The nanobody studied here covers a mostly helical surface of the large ribosomal subunit protein uL29 from a Chloroflexia bacterium. The patch runs along the target's N-terminal helices and reaches a later helix, mixing small and hydrophobic side chains with polar and charged ones.

Target sequence: MNATEIRALDDIQLEGQLTALHGEWRDLRFDEAVGKLTTTSRIREIRRSIARIHTIRTERTLDAALQAGEPIRQKRRERSAPSWKGKKR

Starting nanobody: QVQLQESGGGLEQAGDSLRLSCAASGLTSRYYAIGWFRQAPGKEREFVAYILVAVGVTYYTNSVKGRFTISRDNAKNTVYLQMNSLKPEDTAVYYCARDSNLLSFLNEEDYDYWGQGTQVTVSS

All structures and binding changes below are computational predictions, not measurements. Residues are numbered sequentially along each chain, without an antibody numbering scheme. Every substitution is in the binder, and each design is built on and compared with the current lead, initially the starting nanobody.

## Design 1: positions 31 and 105

Taken together, p.Tyr31Asp + p.Phe105Leu appear to strongly disfavor predicted binding. In the current lead, Tyr31 of CDR1 rests against target Ala20, Gly23, Glu24 and Asp27, while Phe105 of CDR3 covers target Met1, Glu5 and Leu9. The variant has no reliable modelled pose. Losing both rings and bringing a carboxylate toward acidic residues could each hurt, but this design cannot separate the effects.

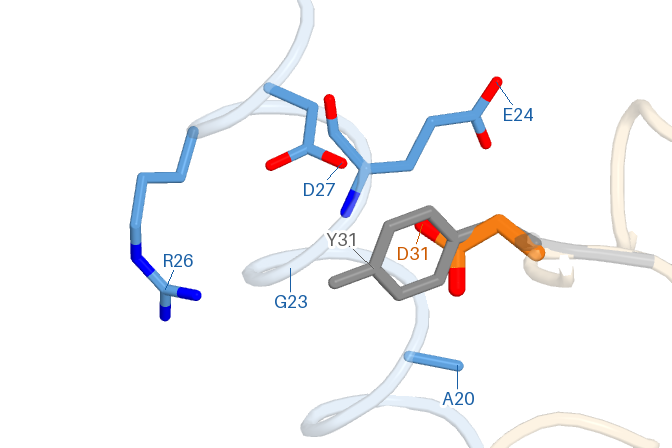
The p.Tyr31Asp site near target Ala20, Gly23, Glu24 and Asp27, with the old side chain gray, the new one orange and target residues blue, as in all close-ups. Here and below, any dashes link polar atoms that lie close in one sampled model; the text follows the consensus of the predictions, so the two can differ.

## Design 2: position 99

In terms of predicted binding, p.Asp99Ser makes the binder far superior to the current lead, and it is carried forward. Neither side chain at this CDR3 position touches the target consistently. Nearby, binder Asn101 gains a hydrogen bond to target Glu45, and binder Leu103 meets target Ile6 and Gln17, although binder Phe105 leaves target Met1. The benefit is presumably indirect: removing the charge may let the loop settle differently.

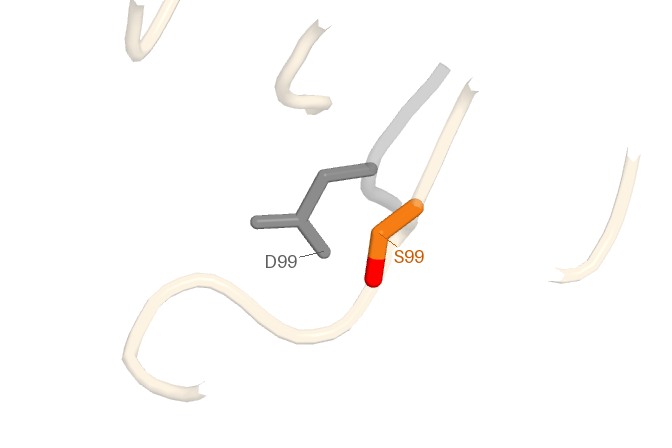
The p.Asp99Ser site, with no target residue close enough to be drawn.

## Design 3: position 55

If p.Val55Leu is applied to the binder, binding is expected to fall sharply. Val55 in CDR2 lies against target Gly16, Thr19 and Ala20, and with leucine no dependable complex emerges. Small target residues let a binder approach the helix closely, so even a slightly longer side chain may hold the surfaces apart.

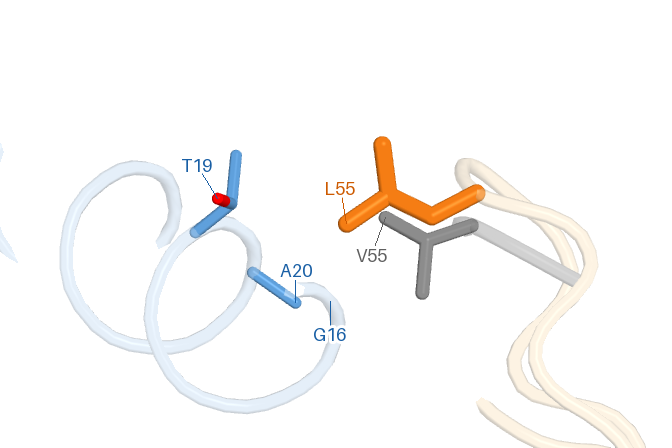
The p.Val55Leu site beside target Gly16, Thr19 and Ala20.

## Design 4: positions 57 and 103

According to the structural model, p.Val57Leu + p.Leu103Met greatly decrease binding. Val57 in CDR2 touches target Gln13 and Gly16, and Leu103 in CDR3 nestles among target Met1, Ile6, Gln17, Leu21, Ser49 and Ile53. The variant cannot be placed with confidence. Both substitutions stay hydrophobic, which suggests that shape matters at one site or both.

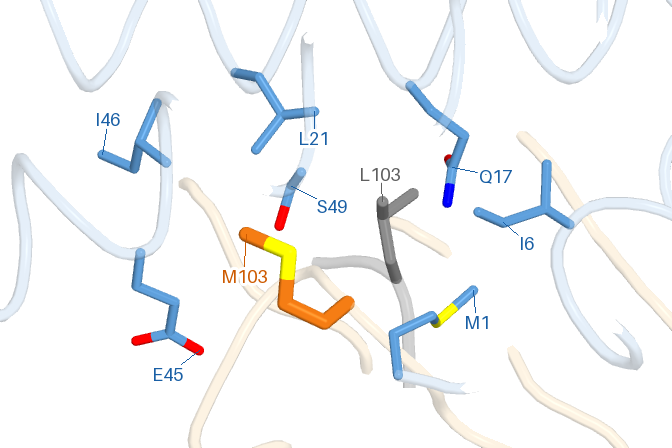
The p.Leu103Met site among target residues including Ile6, Leu21 and Ser49.

## Design 5: position 52

The binder is changed by p.Leu52Trp, and the predicted result is weaker binding. Leu52 in CDR2 contacts target Gln17 and Ala20, whereas tryptophan keeps only Ala20. Binder Tyr31 trades its contact with Ala20 for hydrogen bonds to target Asp27 and the Gly23 backbone, and binder Asn101 loses its bond to target Glu45. The bulky indole seems to disturb its neighbors without adding useful contact.

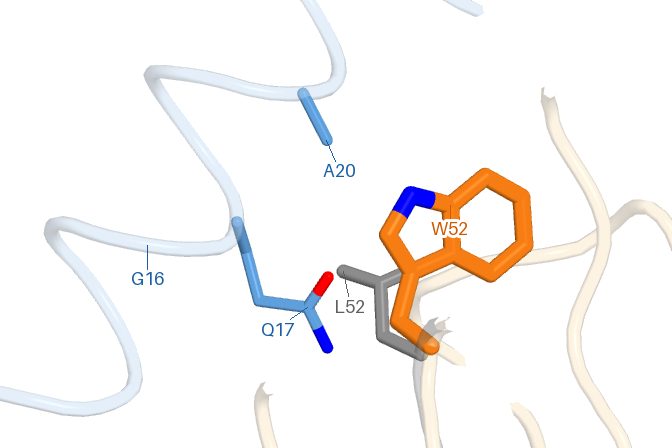
The p.Leu52Trp site beside target Gly16, Gln17 and Ala20.

## Design 6: positions 52 and 102

As a pair, p.Leu52Met + p.Leu102Ser appear highly unfavorable for predicted binding. Besides the contacts of Leu52, the current lead has Leu102 in CDR3 covering target Ala20 and Leu21, with its backbone hydrogen-bonded to target Gln17. No convincing pose is found for the variant. Serine would leave that hydrophobic spot poorly covered, though methionine may share the blame.

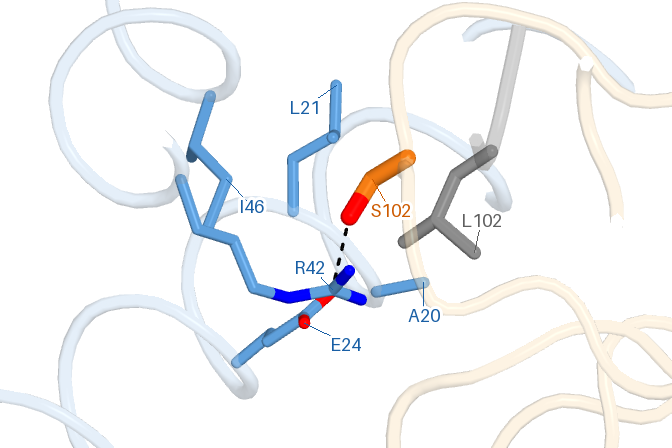
The p.Leu102Ser site near target Ala20, Leu21, Glu24 and Arg42.

## Design 7: positions 100 and 106

For binding the target, p.Ser100Arg + p.Leu106Gly are predicted to make the binder superior, and this design becomes the current lead. Arg100 in CDR3 keeps serine's backbone hydrogen bond to target Arg42 and adds a salt bridge to target Glu24, at the price of sitting near Arg42's positive charge. Gly106 gives up leucine's packing and backbone bond with target Glu5.

Elsewhere, binder Val57 gains target Leu9 and Gln17, and binder Tyr59 gains Glu5, while binder Leu102 and Leu103 lose some contacts. Either the new charge pair or a more flexible loop could explain the gain.

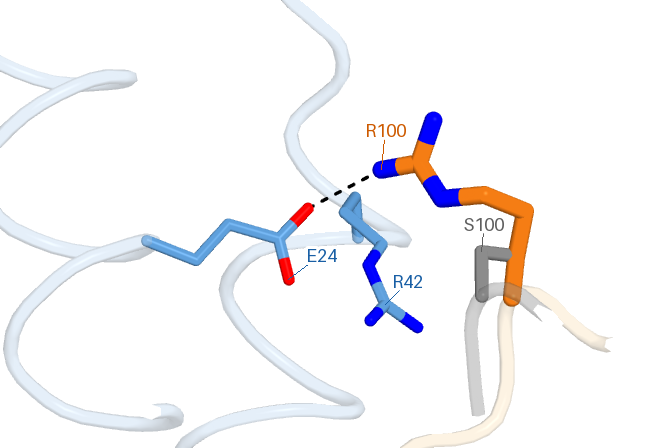
The p.Ser100Arg site with target Glu24 and Arg42.

## Design 8: positions 30 and 101

With p.Arg30Glu + p.Asn101Trp applied, binding is expected to drop steeply. Arg30 in CDR1, originally salt-bridged to target Asp27, now sits near the like-charged target Arg26, and Asn101 only grazes target Arg42. The variant yields no trustworthy pose. Glutamate might suit Arg26 yet repel Asp27, and tryptophan might crowd CDR3, but neither is tested alone.

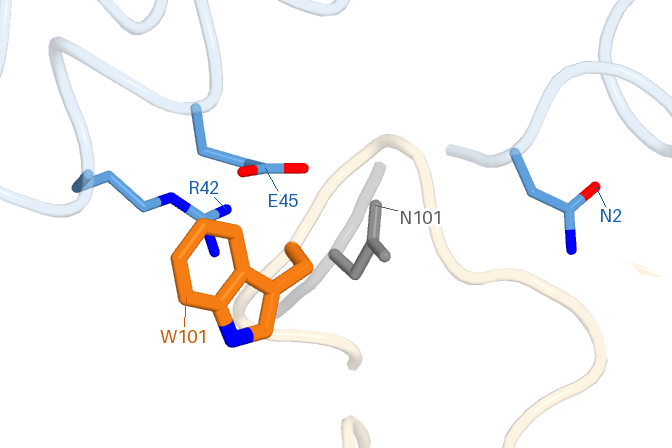
The p.Asn101Trp site near target Asn2, Arg42 and Glu45.

## Design 9: position 103

According to the model, p.Leu103Ala markedly decreases binding. In the current lead, Leu103 touches target Ser49 and makes a backbone hydrogen bond to target Asn2, while alanine touches only target Met1. CDR2 loosens too: Val55 loses target Ala20, and Val57 loses target Leu9 and Gln17. Leucine's bulk probably helps seat the whole binder.

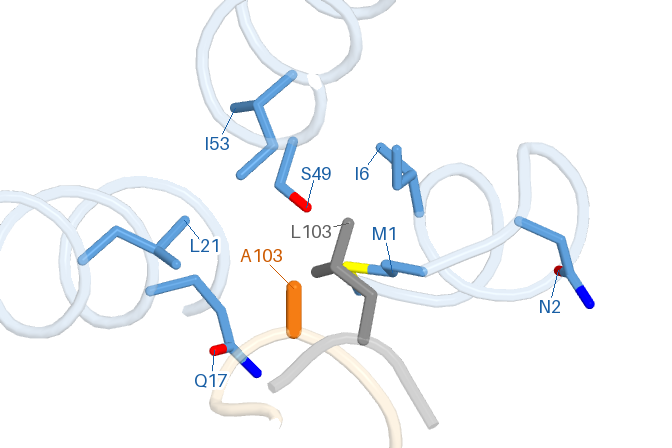
The p.Leu103Ala site among target residues including Met1, Asn2, Ile6 and Ser49.

## Design 10: positions 50 and 104

The binder receives p.Tyr50Asn + p.Ser104Leu, and a severe impairment of binding is predicted. Tyr50 in CDR2 hydrogen-bonds to target Gln17, but asparagine makes no lasting contact. Ser104 in CDR3 merely brushes target Asn2, whereas leucine meets target Leu9 and Gln13 and bonds to Gln17 through its backbone. The pose shifts, with binder Leu52 losing target Ala20 and binder Val57 losing Leu9 and Gln17. New CDR3 contacts apparently fail to repay these losses.

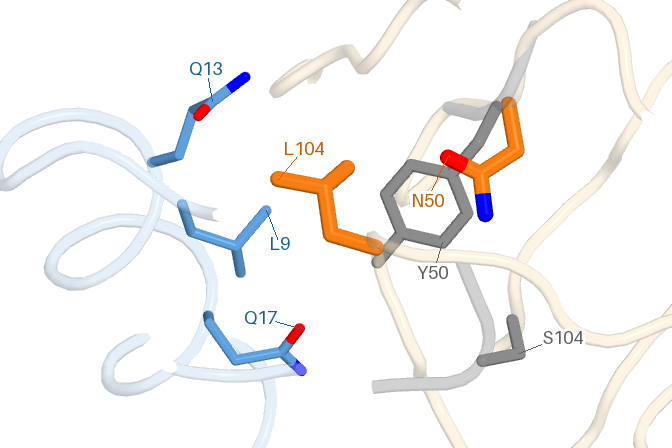
The p.Tyr50Asn + p.Ser104Leu sites with target Leu9, Gln13 and Gln17.

## Design 11: position 30

Taken on its own, p.Arg30Lys appears neutral for predicted binding, so the current lead stays. Arginine lies near target Arg26, and lysine has no persistent target contact. Both are positive, and neither seems to contribute much in this pose.

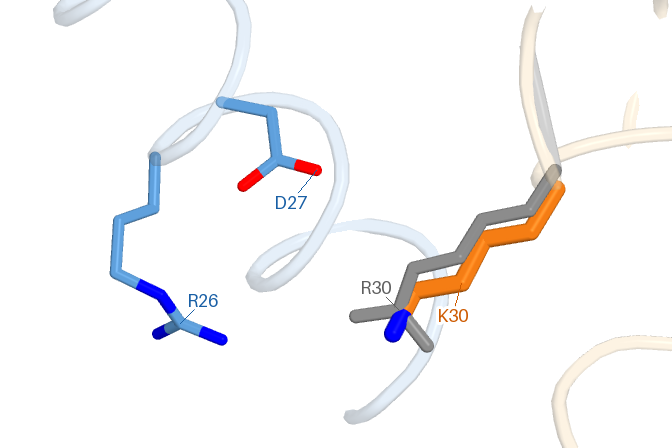
The p.Arg30Lys site near target Arg26 and Asp27.

## Design 12: position 105

In predicted binding, p.Phe105Lys leaves the binder far inferior to the current lead. Phe105 spreads across target Asn2, Glu5, Ile6 and Leu9, and the lysine variant has no well-defined placement. Although lysine could in principle pair with Glu5, a charged, flexible chain is probably a poor cover for Ile6 and Leu9.

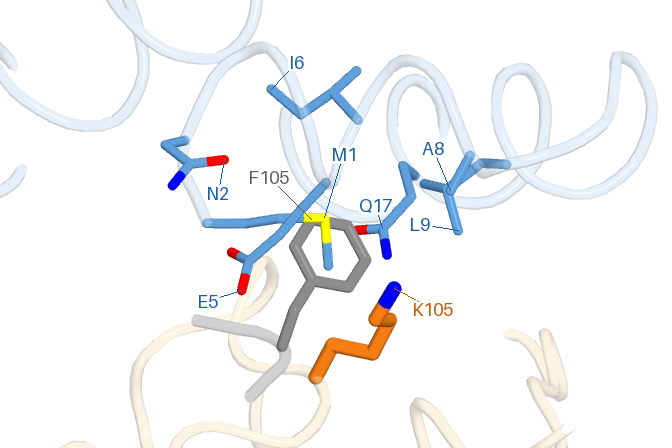
The p.Phe105Lys site near target Asn2, Glu5, Ile6 and Leu9.

## Design 13: position 52

If p.Leu52Asn is applied, binding is expected to rise, and this design becomes the current lead. Leucine's packing against target Gln17 and Ala20 gives way to a hydrogen bond with Gln17. Binder Leu102 regains its backbone bond to Gln17 but leaves Ala20. Binder Leu103 picks up target Ile6 and Arg52, while it and binder Phe105 let go of target Asn2. A compact amide plausibly suits the glutamine better than leucine or tryptophan does.

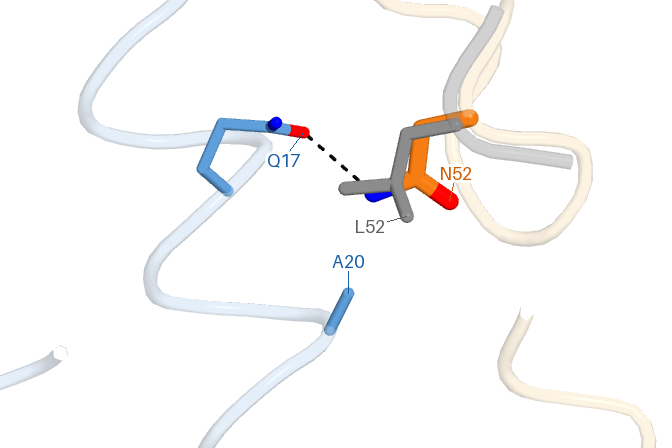
The p.Leu52Asn site beside target Gln17 and Ala20.

## Design 14: position 57

The structural model indicates that p.Val57Arg drastically decreases binding. Val57 now fits among target Leu9, Gln13, Gly16 and Gln17, and no credible pose is obtained with arginine. A long, charged side chain probably cannot be housed so close to the helix.

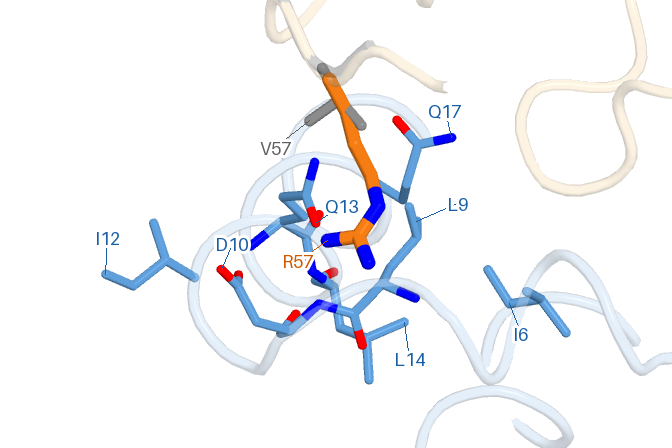
The p.Val57Arg site near target residues including Leu9, Gln13 and Gln17.

## Design 15: positions 52 and 106

The binder is altered by p.Asn52Leu + p.Gly106Phe, and what follows is a predicted loss of binding. Leu52 exchanges the hydrogen bond to target Gln17 for packing on Gln17 and Ala20. Gly106 by now bonds to target Glu5 through its backbone, and phenylalanine keeps that bond while also leaning on Glu5. Binder Tyr59 loses Glu5, and other CDR3 contacts reshuffle. Undoing design 13 could account for the decline, so phenylalanine's own effect is unclear.

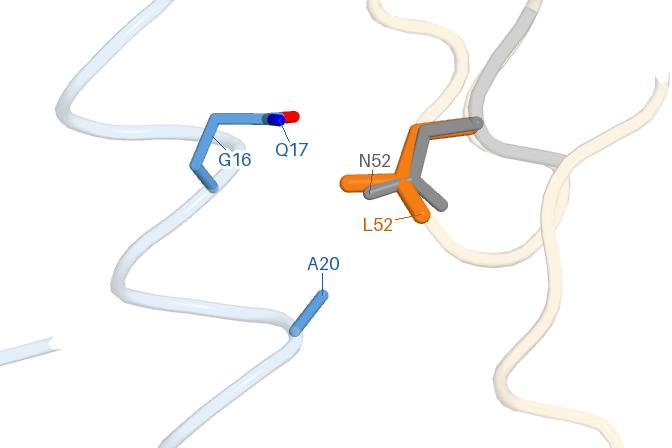
The p.Asn52Leu site beside target Gly16, Gln17 and Ala20.

## Design 16: position 31

By itself, p.Tyr31Asp appears to strongly disfavor predicted binding. Tyr31 lies over target Ala20, Gly23 and Glu24, and with aspartate the model again settles on no reliable complex. The likely causes are lost ring packing and repulsion from target Glu24 and Asp27. This substitution could have been enough to sink design 1, leaving p.Phe105Leu unresolved.

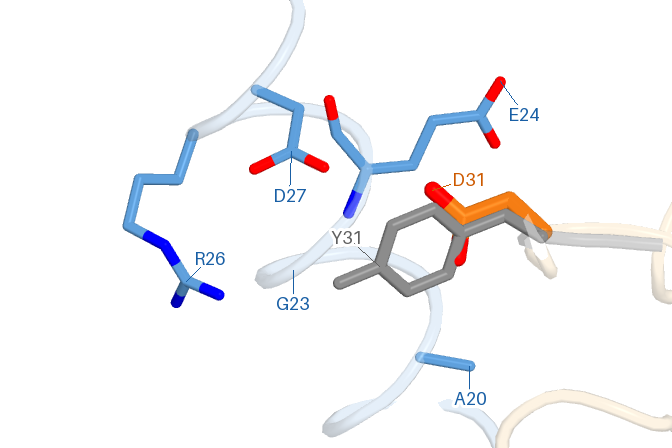
The p.Tyr31Asp site near target Ala20, Gly23, Glu24 and Asp27.

## Design 17: position 57

As a binder of this target, the p.Val57Phe design is predicted to be far inferior to the current lead. Phenylalanine retains valine's contacts with target Leu9, Gln13 and Gln17 but loses Gly16. Binder Tyr59 leaves target Glu5 and binder Phe105 leaves target Ile6, although binder Tyr31 gains hydrogen bonds to target Gly23 and Asp27. Since arginine also fares badly here, excess size is a likelier explanation than charge alone.

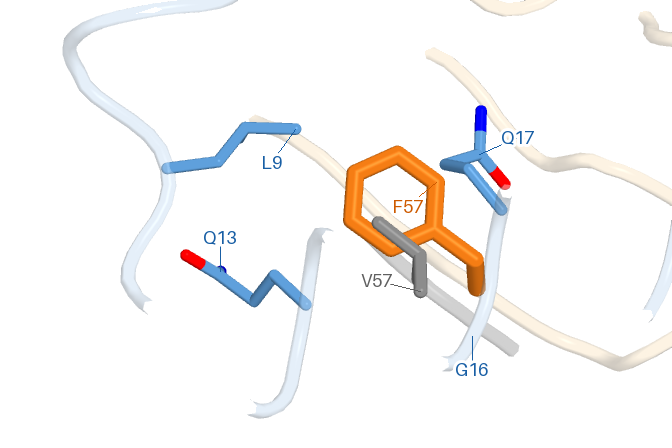
The p.Val57Phe site among target Leu9, Gln13, Gly16 and Gln17.

## Design 18: position 100

If p.Arg100Ser is applied, binding is expected to stay about level, and the current lead keeps its arginine. Serine preserves the backbone hydrogen bond to target Arg42. It loses the salt bridge to target Glu24 and the packing on Arg42, but also escapes Arg42's repulsion, and neighboring CDR3 contacts rearrange. These effects may cancel. The result hints that p.Leu106Gly mattered in design 7, though the binder has since changed at position 52.

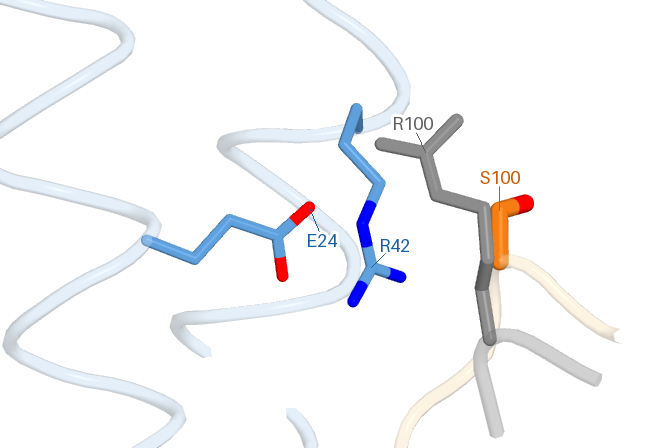
The p.Arg100Ser site with target Glu24 and Arg42.

## Design 19: position 50

According to the model, p.Tyr50Gln decreases binding substantially. Tyr50 hydrogen-bonds to target Gln17, and the glutamine variant cannot be positioned reliably. Glutamine can form hydrogen bonds too, but like asparagine in design 10, it lacks the reach and rigid ring that probably make tyrosine effective.

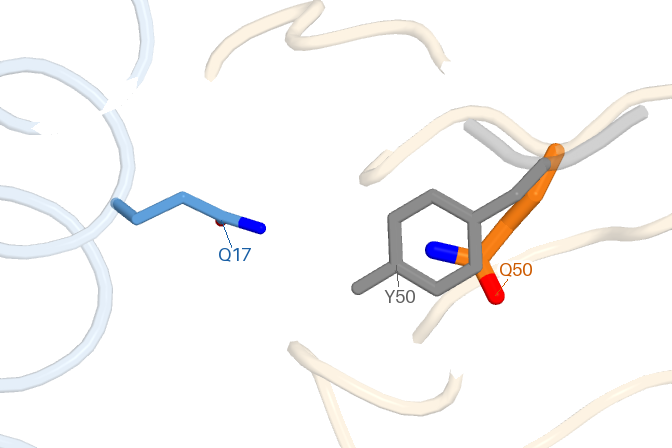
The p.Tyr50Gln site with target Gln17.

## What this target wants

The best design overall is design 13, carrying p.Leu52Asn + p.Asp99Ser + p.Ser100Arg + p.Leu106Gly. It is predicted to bind far better than the starting nanobody, with a confidently modelled interface.

Final nanobody: QVQLQESGGGLEQAGDSLRLSCAASGLTSRYYAIGWFRQAPGKEREFVAYINVAVGVTYYTNSVKGRFTISRDNAKNTVYLQMNSLKPEDTAVYYCARSRNLLSFGNEEDYDYWGQGTQVTVSS

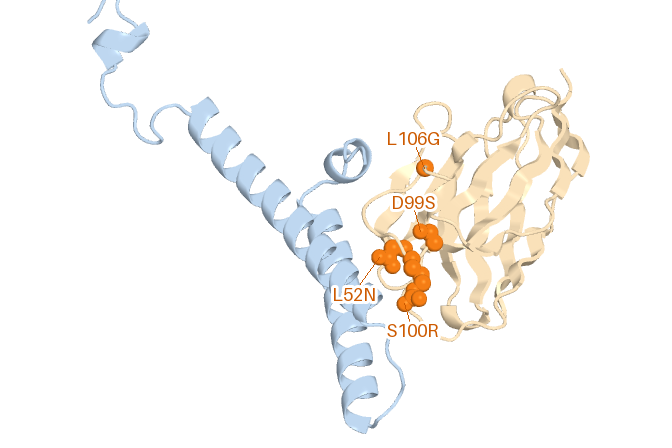
The whole final complex, with the target pale blue, the binder pale orange and side chains that differ from the start as orange spheres.

The predictions favor hydrogen-bonding partners around target Gln17, supplied by binder Tyr50, Asn52 and the Leu102 backbone. Beside target Gly16, they favor compact valines at binder positions 55 and 57. They also favor Tyr31 over target Ala20, Gly23 and Glu24, and hydrophobic bulk in CDR3, where Leu103 meets target Ile6 and Ile53 and Phe105 covers Ile6 and Leu9. Binder Leu102 covers target Leu21, though it is never varied alone.

Serine is preferred to aspartate at binder position 99, even without direct contact. Position 100 accepts serine or arginine, position 30 accepts arginine or lysine, and glycine at 106 is suitable, although its benefit is not isolated. The predictions argue against enlarging positions 55 and 57, placing tryptophan at 52, shrinking 103, replacing Tyr50 with an amide, or introducing aspartate at 31 or lysine at 105.